The starting design is a 66-residue minibinder whose two helices lie against a largely helical target, the Nu1 subunit of a phage DNA-packaging terminase from Aquimonas.

Target: MPLSSGFLAGFDLGKPAPSQADFGLLVGLSQQHVSRLIAAGVLVEGASLREWVRAYTQRLRDTAADRARQSSPELQRERLGLLRARAEGLRMRNAERMAELAPVAVMDALLVKTGARIAPILAAIAPRLRAELPHLQHNPAAYAAIAQTVAKAVAVARDMRREAVDSGDDDNEPAGSDLEFPRDEP

Starting design: MWKRYRKLLKKYHKEIIAYLEEVLEELIEVSDNPEAIKDFKELIKEIKEEFKEVQKLVKELEKKSS

Structure prediction before any mutation:
Amino acid sequence: MPLSSGFLAGFDLGKPAPSQADFGLLVGLSQQHVSRLIAAGVLVEGASLREWVRAYTQRLRDTAADRARQSSPELQRERLGLLRARAEGLRMRNAERMAELAPVAVMDALLVKTGARIAPILAAIAPRLRAELPHLQHNPAAYAAIAQTVAKAVAVARDMRREAVDSGDDDNEPAGSDLEFPRDEP
Amino acid sequence: MWKRYRKLLKKYHKEIIAYLEEVLEELIEVSDNPEAIKDFKELIKEIKEEFKEVQKLVKELEKKSS
Repeated sequence: MPLSSGFLAGFDLGKPAPSQADFGLLVGLSQQHVSRLIAAGVLVEGASLREWVRAYTQRLRDTAADRARQSSPELQRERLGLLRARAEGLRMRNAERMAELAPVAVMDALLVKTGARIAPILAAIAPRLRAELPHLQHNPAAYAAIAQTVAKAVAVARDMRREAVDSGDDDNEPAGSDLEFPRDEP
Repeated sequence: MWKRYRKLLKKYHKEIIAYLEEVLEELIEVSDNPEAIKDFKELIKEIKEEFKEVQKLVKELEKKSS
């Protein structure tokens, strides 16, 4: 019985795991690789598809963490935050396919959600750079310039919304007015 | 409507990346820590990939509805 792309679209995560080959097709691994994950105890034979997906995604996170040990730990945490935001963006895509009848509301929500996920990542940049780089700790003018530039990027991310259009055409409202600052609530 | 969303996302992407590249230039001038500079370049790259992925998904949704 073939496990076609239709099966993948409606896959029941509570069912027992499919064959090793079918799971491999789902996550982009060879059957031999899936067999090794079972032998290593990462995937438990007889467990549900949900449990296999959870175990495999945890292994991917662990592998990313091992590579991060060769670089700044704080900046690697920011990279992991971006990877999580990417995964949530894919979930939003699925919701938008189901909600095509209200595209304006979906567009506004997607813009706001994208900005809300990026803003804290950007806001962490300046303090992390200061903590990691002695030259910034001892050069307050350089730190202030970096922090100010990062704050501009944060403001862009926090203000992502449907009403901002092509800057060459609709850039008639100055940013940074008092109207913008009081709406900067967490 | 998806076309307007792509334009807005592209505008926001360009502004954020321009500021982050400005920060990178300042870091290179004030720091001799090549690992921190490398990690910041990778952060910029990850943000670029995030915006590209969202743009690709929106293009796919736009094609489906047309």

The binder's first helix runs from target Met107 and Leu111, past Val156, to Ile146 and Leu129. Its second helix covers target Ile118 and Ile125. All structures and outcomes here are computed predictions, with no binding measured. Each variant makes one substitution in the template, the best design so far, and is compared with it.

## Leu8Met

Binder Leu8, in the first helix, rests against target Arg162 and Ala164. The model suggests that Leu8Met leaves affinity about where it was, so the template stays. Methionine touches target Glu163 and Ala164, and one flexible, nonpolar side chain probably serves as well as another beside this loop.

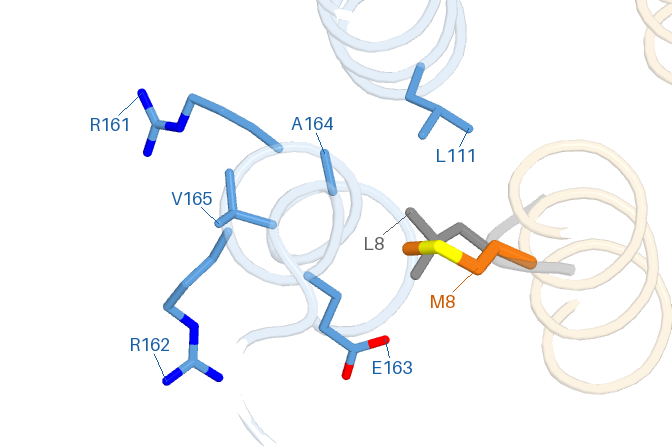
Leu8Met near target Arg162, Glu163 and Ala164, with the old side chain in gray, the new in orange and target residues in blue. These views use one predicted model apiece and draw its polar contacts as dashes; only those that persist from model to model count as bonds in the text.

## Trp2Tyr

Binder Trp2 leans on target Val106. With Trp2Tyr, predicted binding improves, and this variant becomes the template. Tyrosine meets target Met107 instead, the binder shifts, and its Tyr5 gains a hydrogen bond to target Asp108. The smaller ring may let this end of the helix settle more favorably.

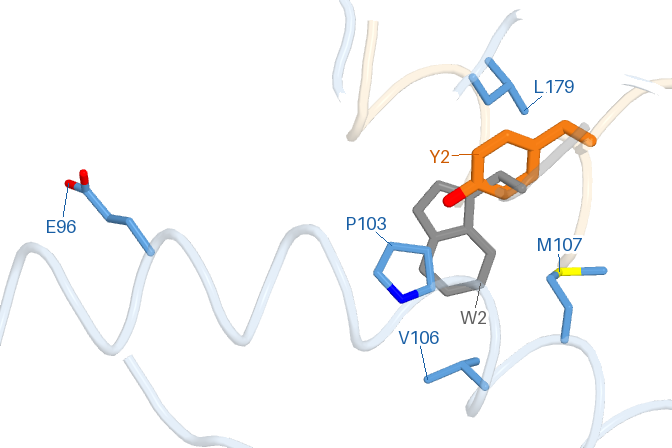
Trp2Tyr with target Pro103, Val106 and Met107.

## Leu20Lys

Binder Leu20, midway along the first helix, contacts target Leu122. Leu20Lys gives a far worse predicted binder and is dropped. The model cannot place this variant reliably, plausibly because a charge is costly to bury among nonpolar side chains.

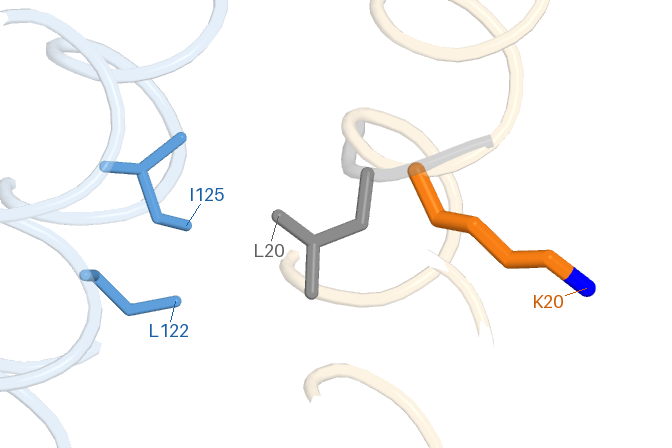
Leu20Lys, laid onto the template's pose, with target Leu122 and Ile125.

## Met1Ile

Binder Met1 sits against target Pro103 and Val104. The model suggests that Met1Ile lowers affinity, so methionine stays. The binder moves, but isoleucine touches the same residues, and the contacts do not explain the loss.

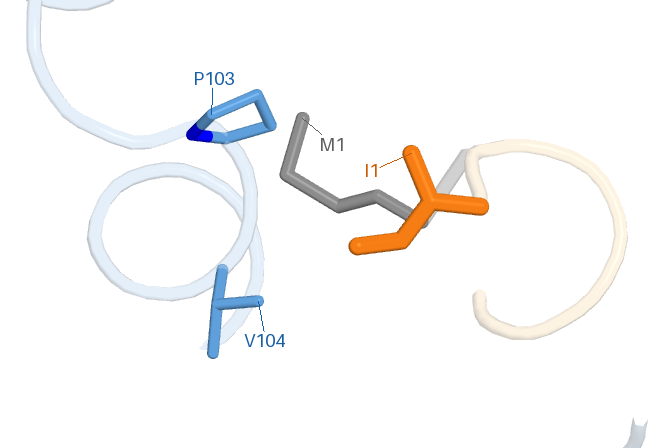
Met1Ile beside target Pro103 and Val104, with the old binder laid onto the new pose.

## Tyr12Asn

In the template, binder Tyr12 lies against target Val156 and Met160 and hydrogen-bonds to Asp159. With Tyr12Asn, computed binding improves greatly, making this the new template. The binder shifts, and asparagine keeps the packing while hydrogen-bonding to the backbone of target Met160. A short polar side chain probably fits this spot more closely than a bulky ring.

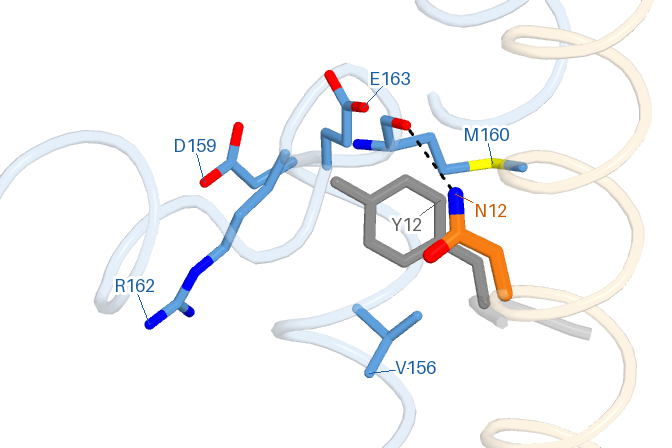
Tyr12Asn with target Val156, Asp159 and Met160.

## Tyr5Phe

Binder Tyr5 touches target Met107, Asp108 and Leu111, with a hydrogen bond to Asp108. Tyr5Phe makes a worse predicted binder and is set aside. In a shifted pose, phenylalanine contacts target Val104, Met107 and Leu111. It lacks the hydroxyl that can bond to the aspartate, which likely accounts for the decline.

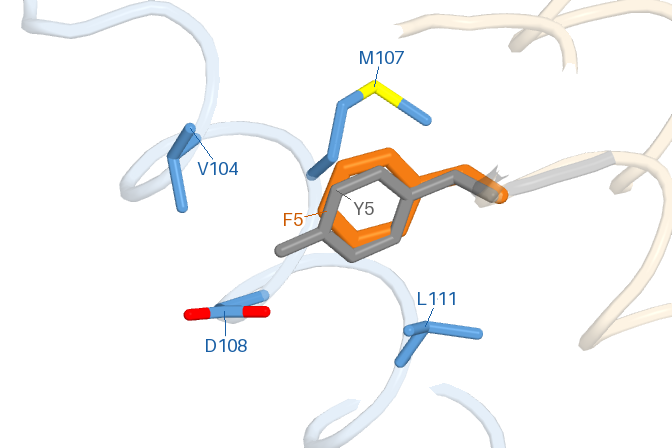
Tyr5Phe among target Val104, Met107, Asp108 and Leu111, with the old binder laid onto the new pose.

## Leu8Lys

Binder Leu8 now lies against target Glu163. The model suggests that Leu8Lys leaves affinity essentially unchanged, and leucine is kept. Lysine forms a salt bridge with target Glu163 and a hydrogen bond to the backbone of Arg161. These bonds may only repay the cost of shedding water and restraining a flexible side chain.

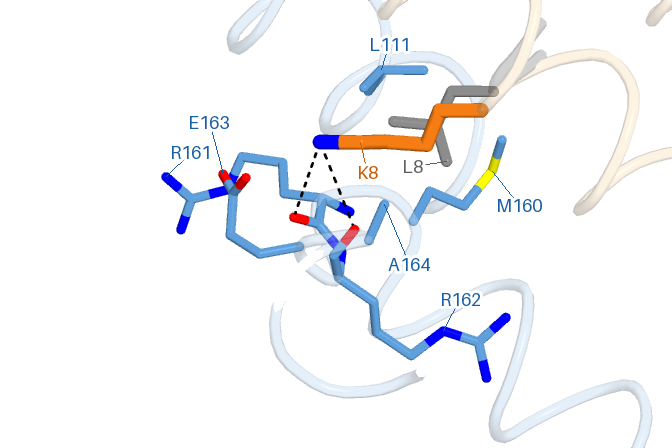
Leu8Lys with target Arg161 and Glu163.

## Tyr19Lys

Binder Tyr19 covers target Thr149, Lys152 and Ala153. With Tyr19Lys, predicted binding suffers, so the template stands. Lysine reaches the same residues from a shifted pose, but probably covers them less well than a flat ring, and it brings a positive charge near target Lys152.

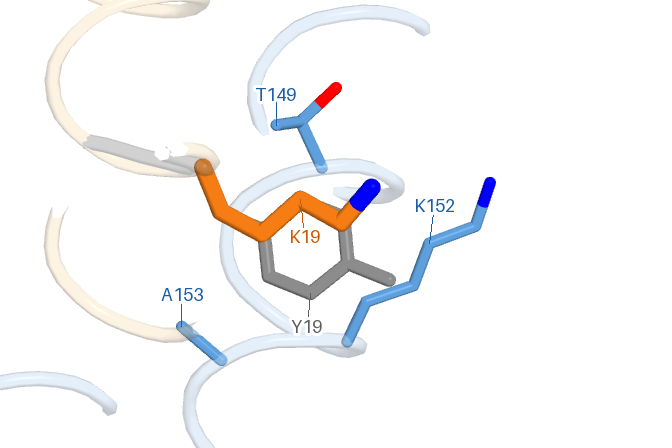
Tyr19Lys against target Thr149, Lys152 and Ala153, with the old binder laid onto the new pose.

## Arg4Leu

Binder Arg4, early in the first helix, has no consistent target partner in this template. Arg4Leu yields a much worse predicted binder and is discarded. Leucine finds no partner either, but the pose changes: binder Leu8 leaves target Glu163, and binder Asn12 loses its bond to the target backbone. Arginine may help position this helix beside the target's acidic loop, though direct contacts do not show how.

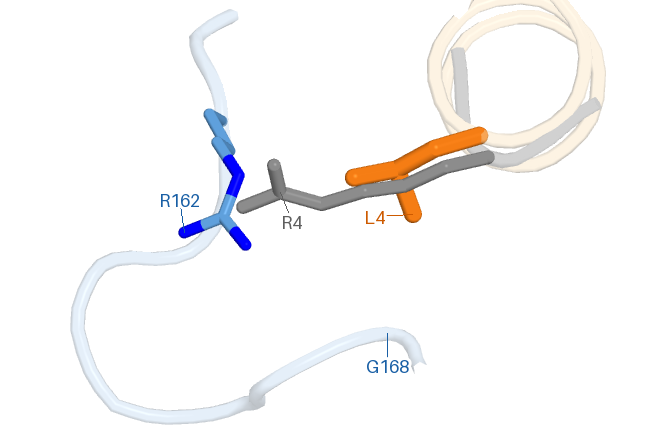
Arg4Leu with target Arg162 and Gly168, the old binder laid onto the new pose.

## Glu50Leu

Binder Glu50, in the second helix, forms a salt bridge with target Arg117 and touches Ile118. The model suggests that Glu50Leu reduces affinity, and it is not adopted. Leucine contacts target Ala87 and Ile118, while binder Glu46 pairs with target Arg84. These contacts apparently fail to make up for losing the interaction with target Arg117.

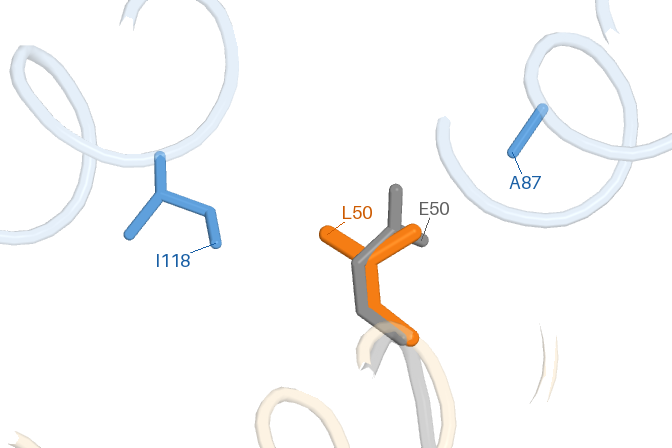
Glu50Leu with target Ala87 and Ile118, the old binder laid onto the new pose.

## Glu50Ile

The same binder glutamate, with its contacts to target Arg117 and Ile118, is replaced again. With Glu50Ile, modelled binding improves, and the variant becomes the template. Isoleucine packs against both residues. As the pose adjusts, binder Leu43 and Ile47 reach target Ile121, and binder Val30 meets target His135. Since leucine is similarly nonpolar, the gain probably comes from shape, with isoleucine branching closer to the backbone.

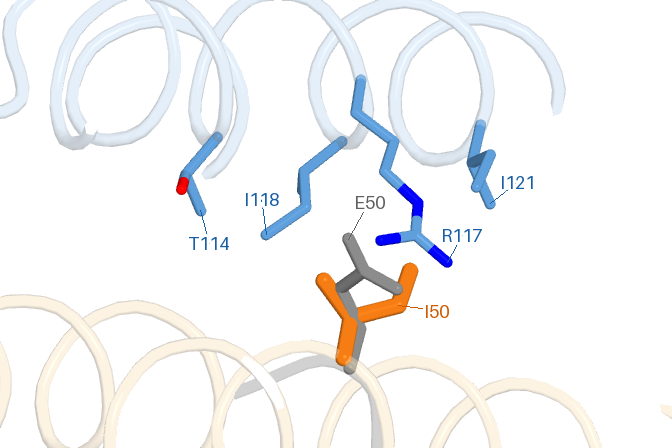
Glu50Ile among target Arg117, Ile118 and Ile121, with the old binder laid onto the new pose.

## Phe51Met

Binder Phe51 touches target Ile118 and Met160. Phe51Met makes a worse predicted binder, so phenylalanine remains. Methionine keeps both partners, but binder Ile16 loses target Leu122, and binder Val30 trades target His135 for Ala142. The rigid ring may fill this space better and steady the surrounding packing.

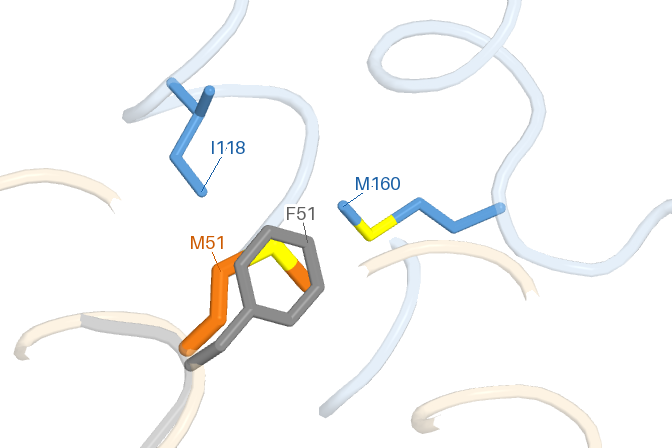
Phe51Met with target Ile118 and Met160, the old binder laid onto the new pose.

## Leu20Tyr

Binder Leu20 still rests on target Leu122. The model suggests that Leu20Tyr lowers affinity sharply, and the template is retained. Tyrosine contacts target Ile125 instead, binder Leu43 loses that residue, and other second-helix contacts rearrange. Together with the lysine result, this suggests a site with little tolerance for extra length or polarity.

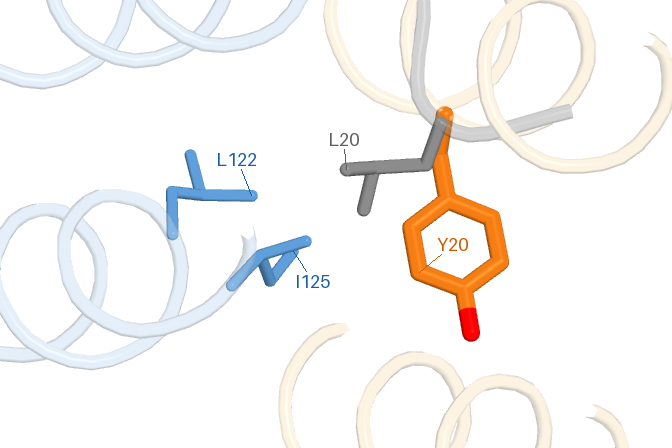
Leu20Tyr with target Leu122 and Ile125.

## Arg4Met

In the current template, binder Arg4 forms a salt bridge with target Glu163. With Arg4Met, predicted binding suffers, and arginine stays. Methionine touches target Arg162 and Val165, the pose shifts, and binder Asn12 again loses its backbone bond. Both nonpolar replacements disturb that bond, so the positive charge may help hold this region in place.

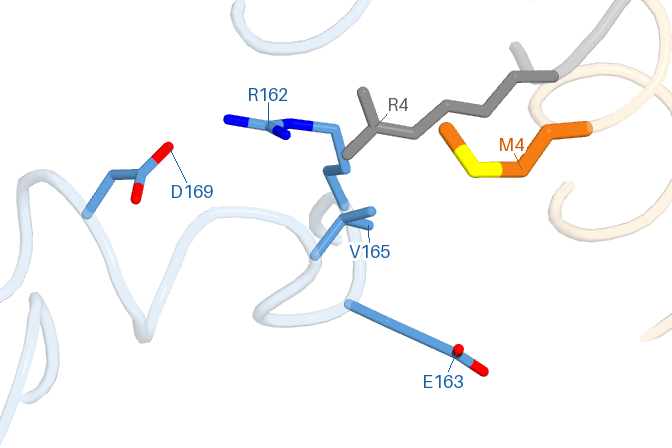
Arg4Met with target Arg162, Glu163 and Val165.

## Leu8Phe

Binder Leu8 remains against target Glu163. Leu8Phe produces a far worse predicted binder and is not kept. The ring contacts target Leu111 and Met160 as the binder moves, breaking both binder Asn12's backbone bond and binder Val30's contact with target His135. Methionine and lysine are tolerated here, so rigid bulk is the likely problem.

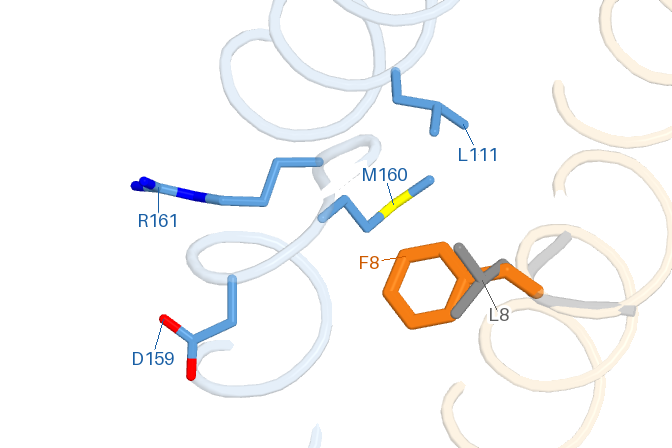
Leu8Phe with target Leu111 and Met160, the old binder laid onto the new pose.

## The final design

The best design carries Trp2Tyr, Tyr12Asn and Glu50Ile. It is predicted to bind far better than the starting design, with a confidently modelled interface.

Final design: MYKRYRKLLKKNHKEIIAYLEEVLEELIEVSDNPEAIKDFKELIKEIKEIFKEVQKLVKELEKKSS

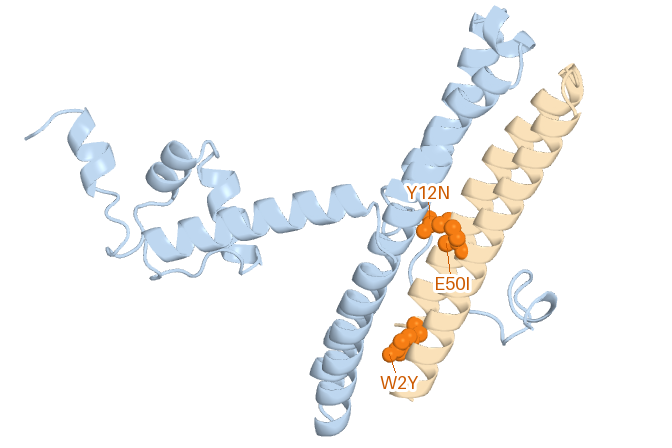
The final complex, with the target in pale blue, the binder in pale orange and the side chains that differ from the start as orange spheres.

## What the target wants

The predictions favor close nonpolar packing over target Ile118, Ile121, Leu122 and Ile125. The binder supplies it with Leu20, Ile50 and Phe51, supported by the untested Ile16, Phe40, Leu43 and Ile47. Shape matters, since isoleucine outperforms leucine at position 50 and phenylalanine outperforms methionine at 51.

Along the binder's first helix, the predictions favor tyrosine at 2 beside target Met107, a hydroxyl-bearing ring at 5 for target Asp108, and a ring at 19 over target Thr149, Lys152 and Ala153. Beside the target's loop, they favor arginine at 4, a flexible side chain at 8, and a short polar one at 12 that can bond to the backbone of target Met160.

They disfavor isoleucine at binder position 1, nonpolar replacements at 4, a bulky ring at 8, lysine at 19, and charge or extra bulk at 20. An added salt bridge alone is no guarantee of better predicted binding.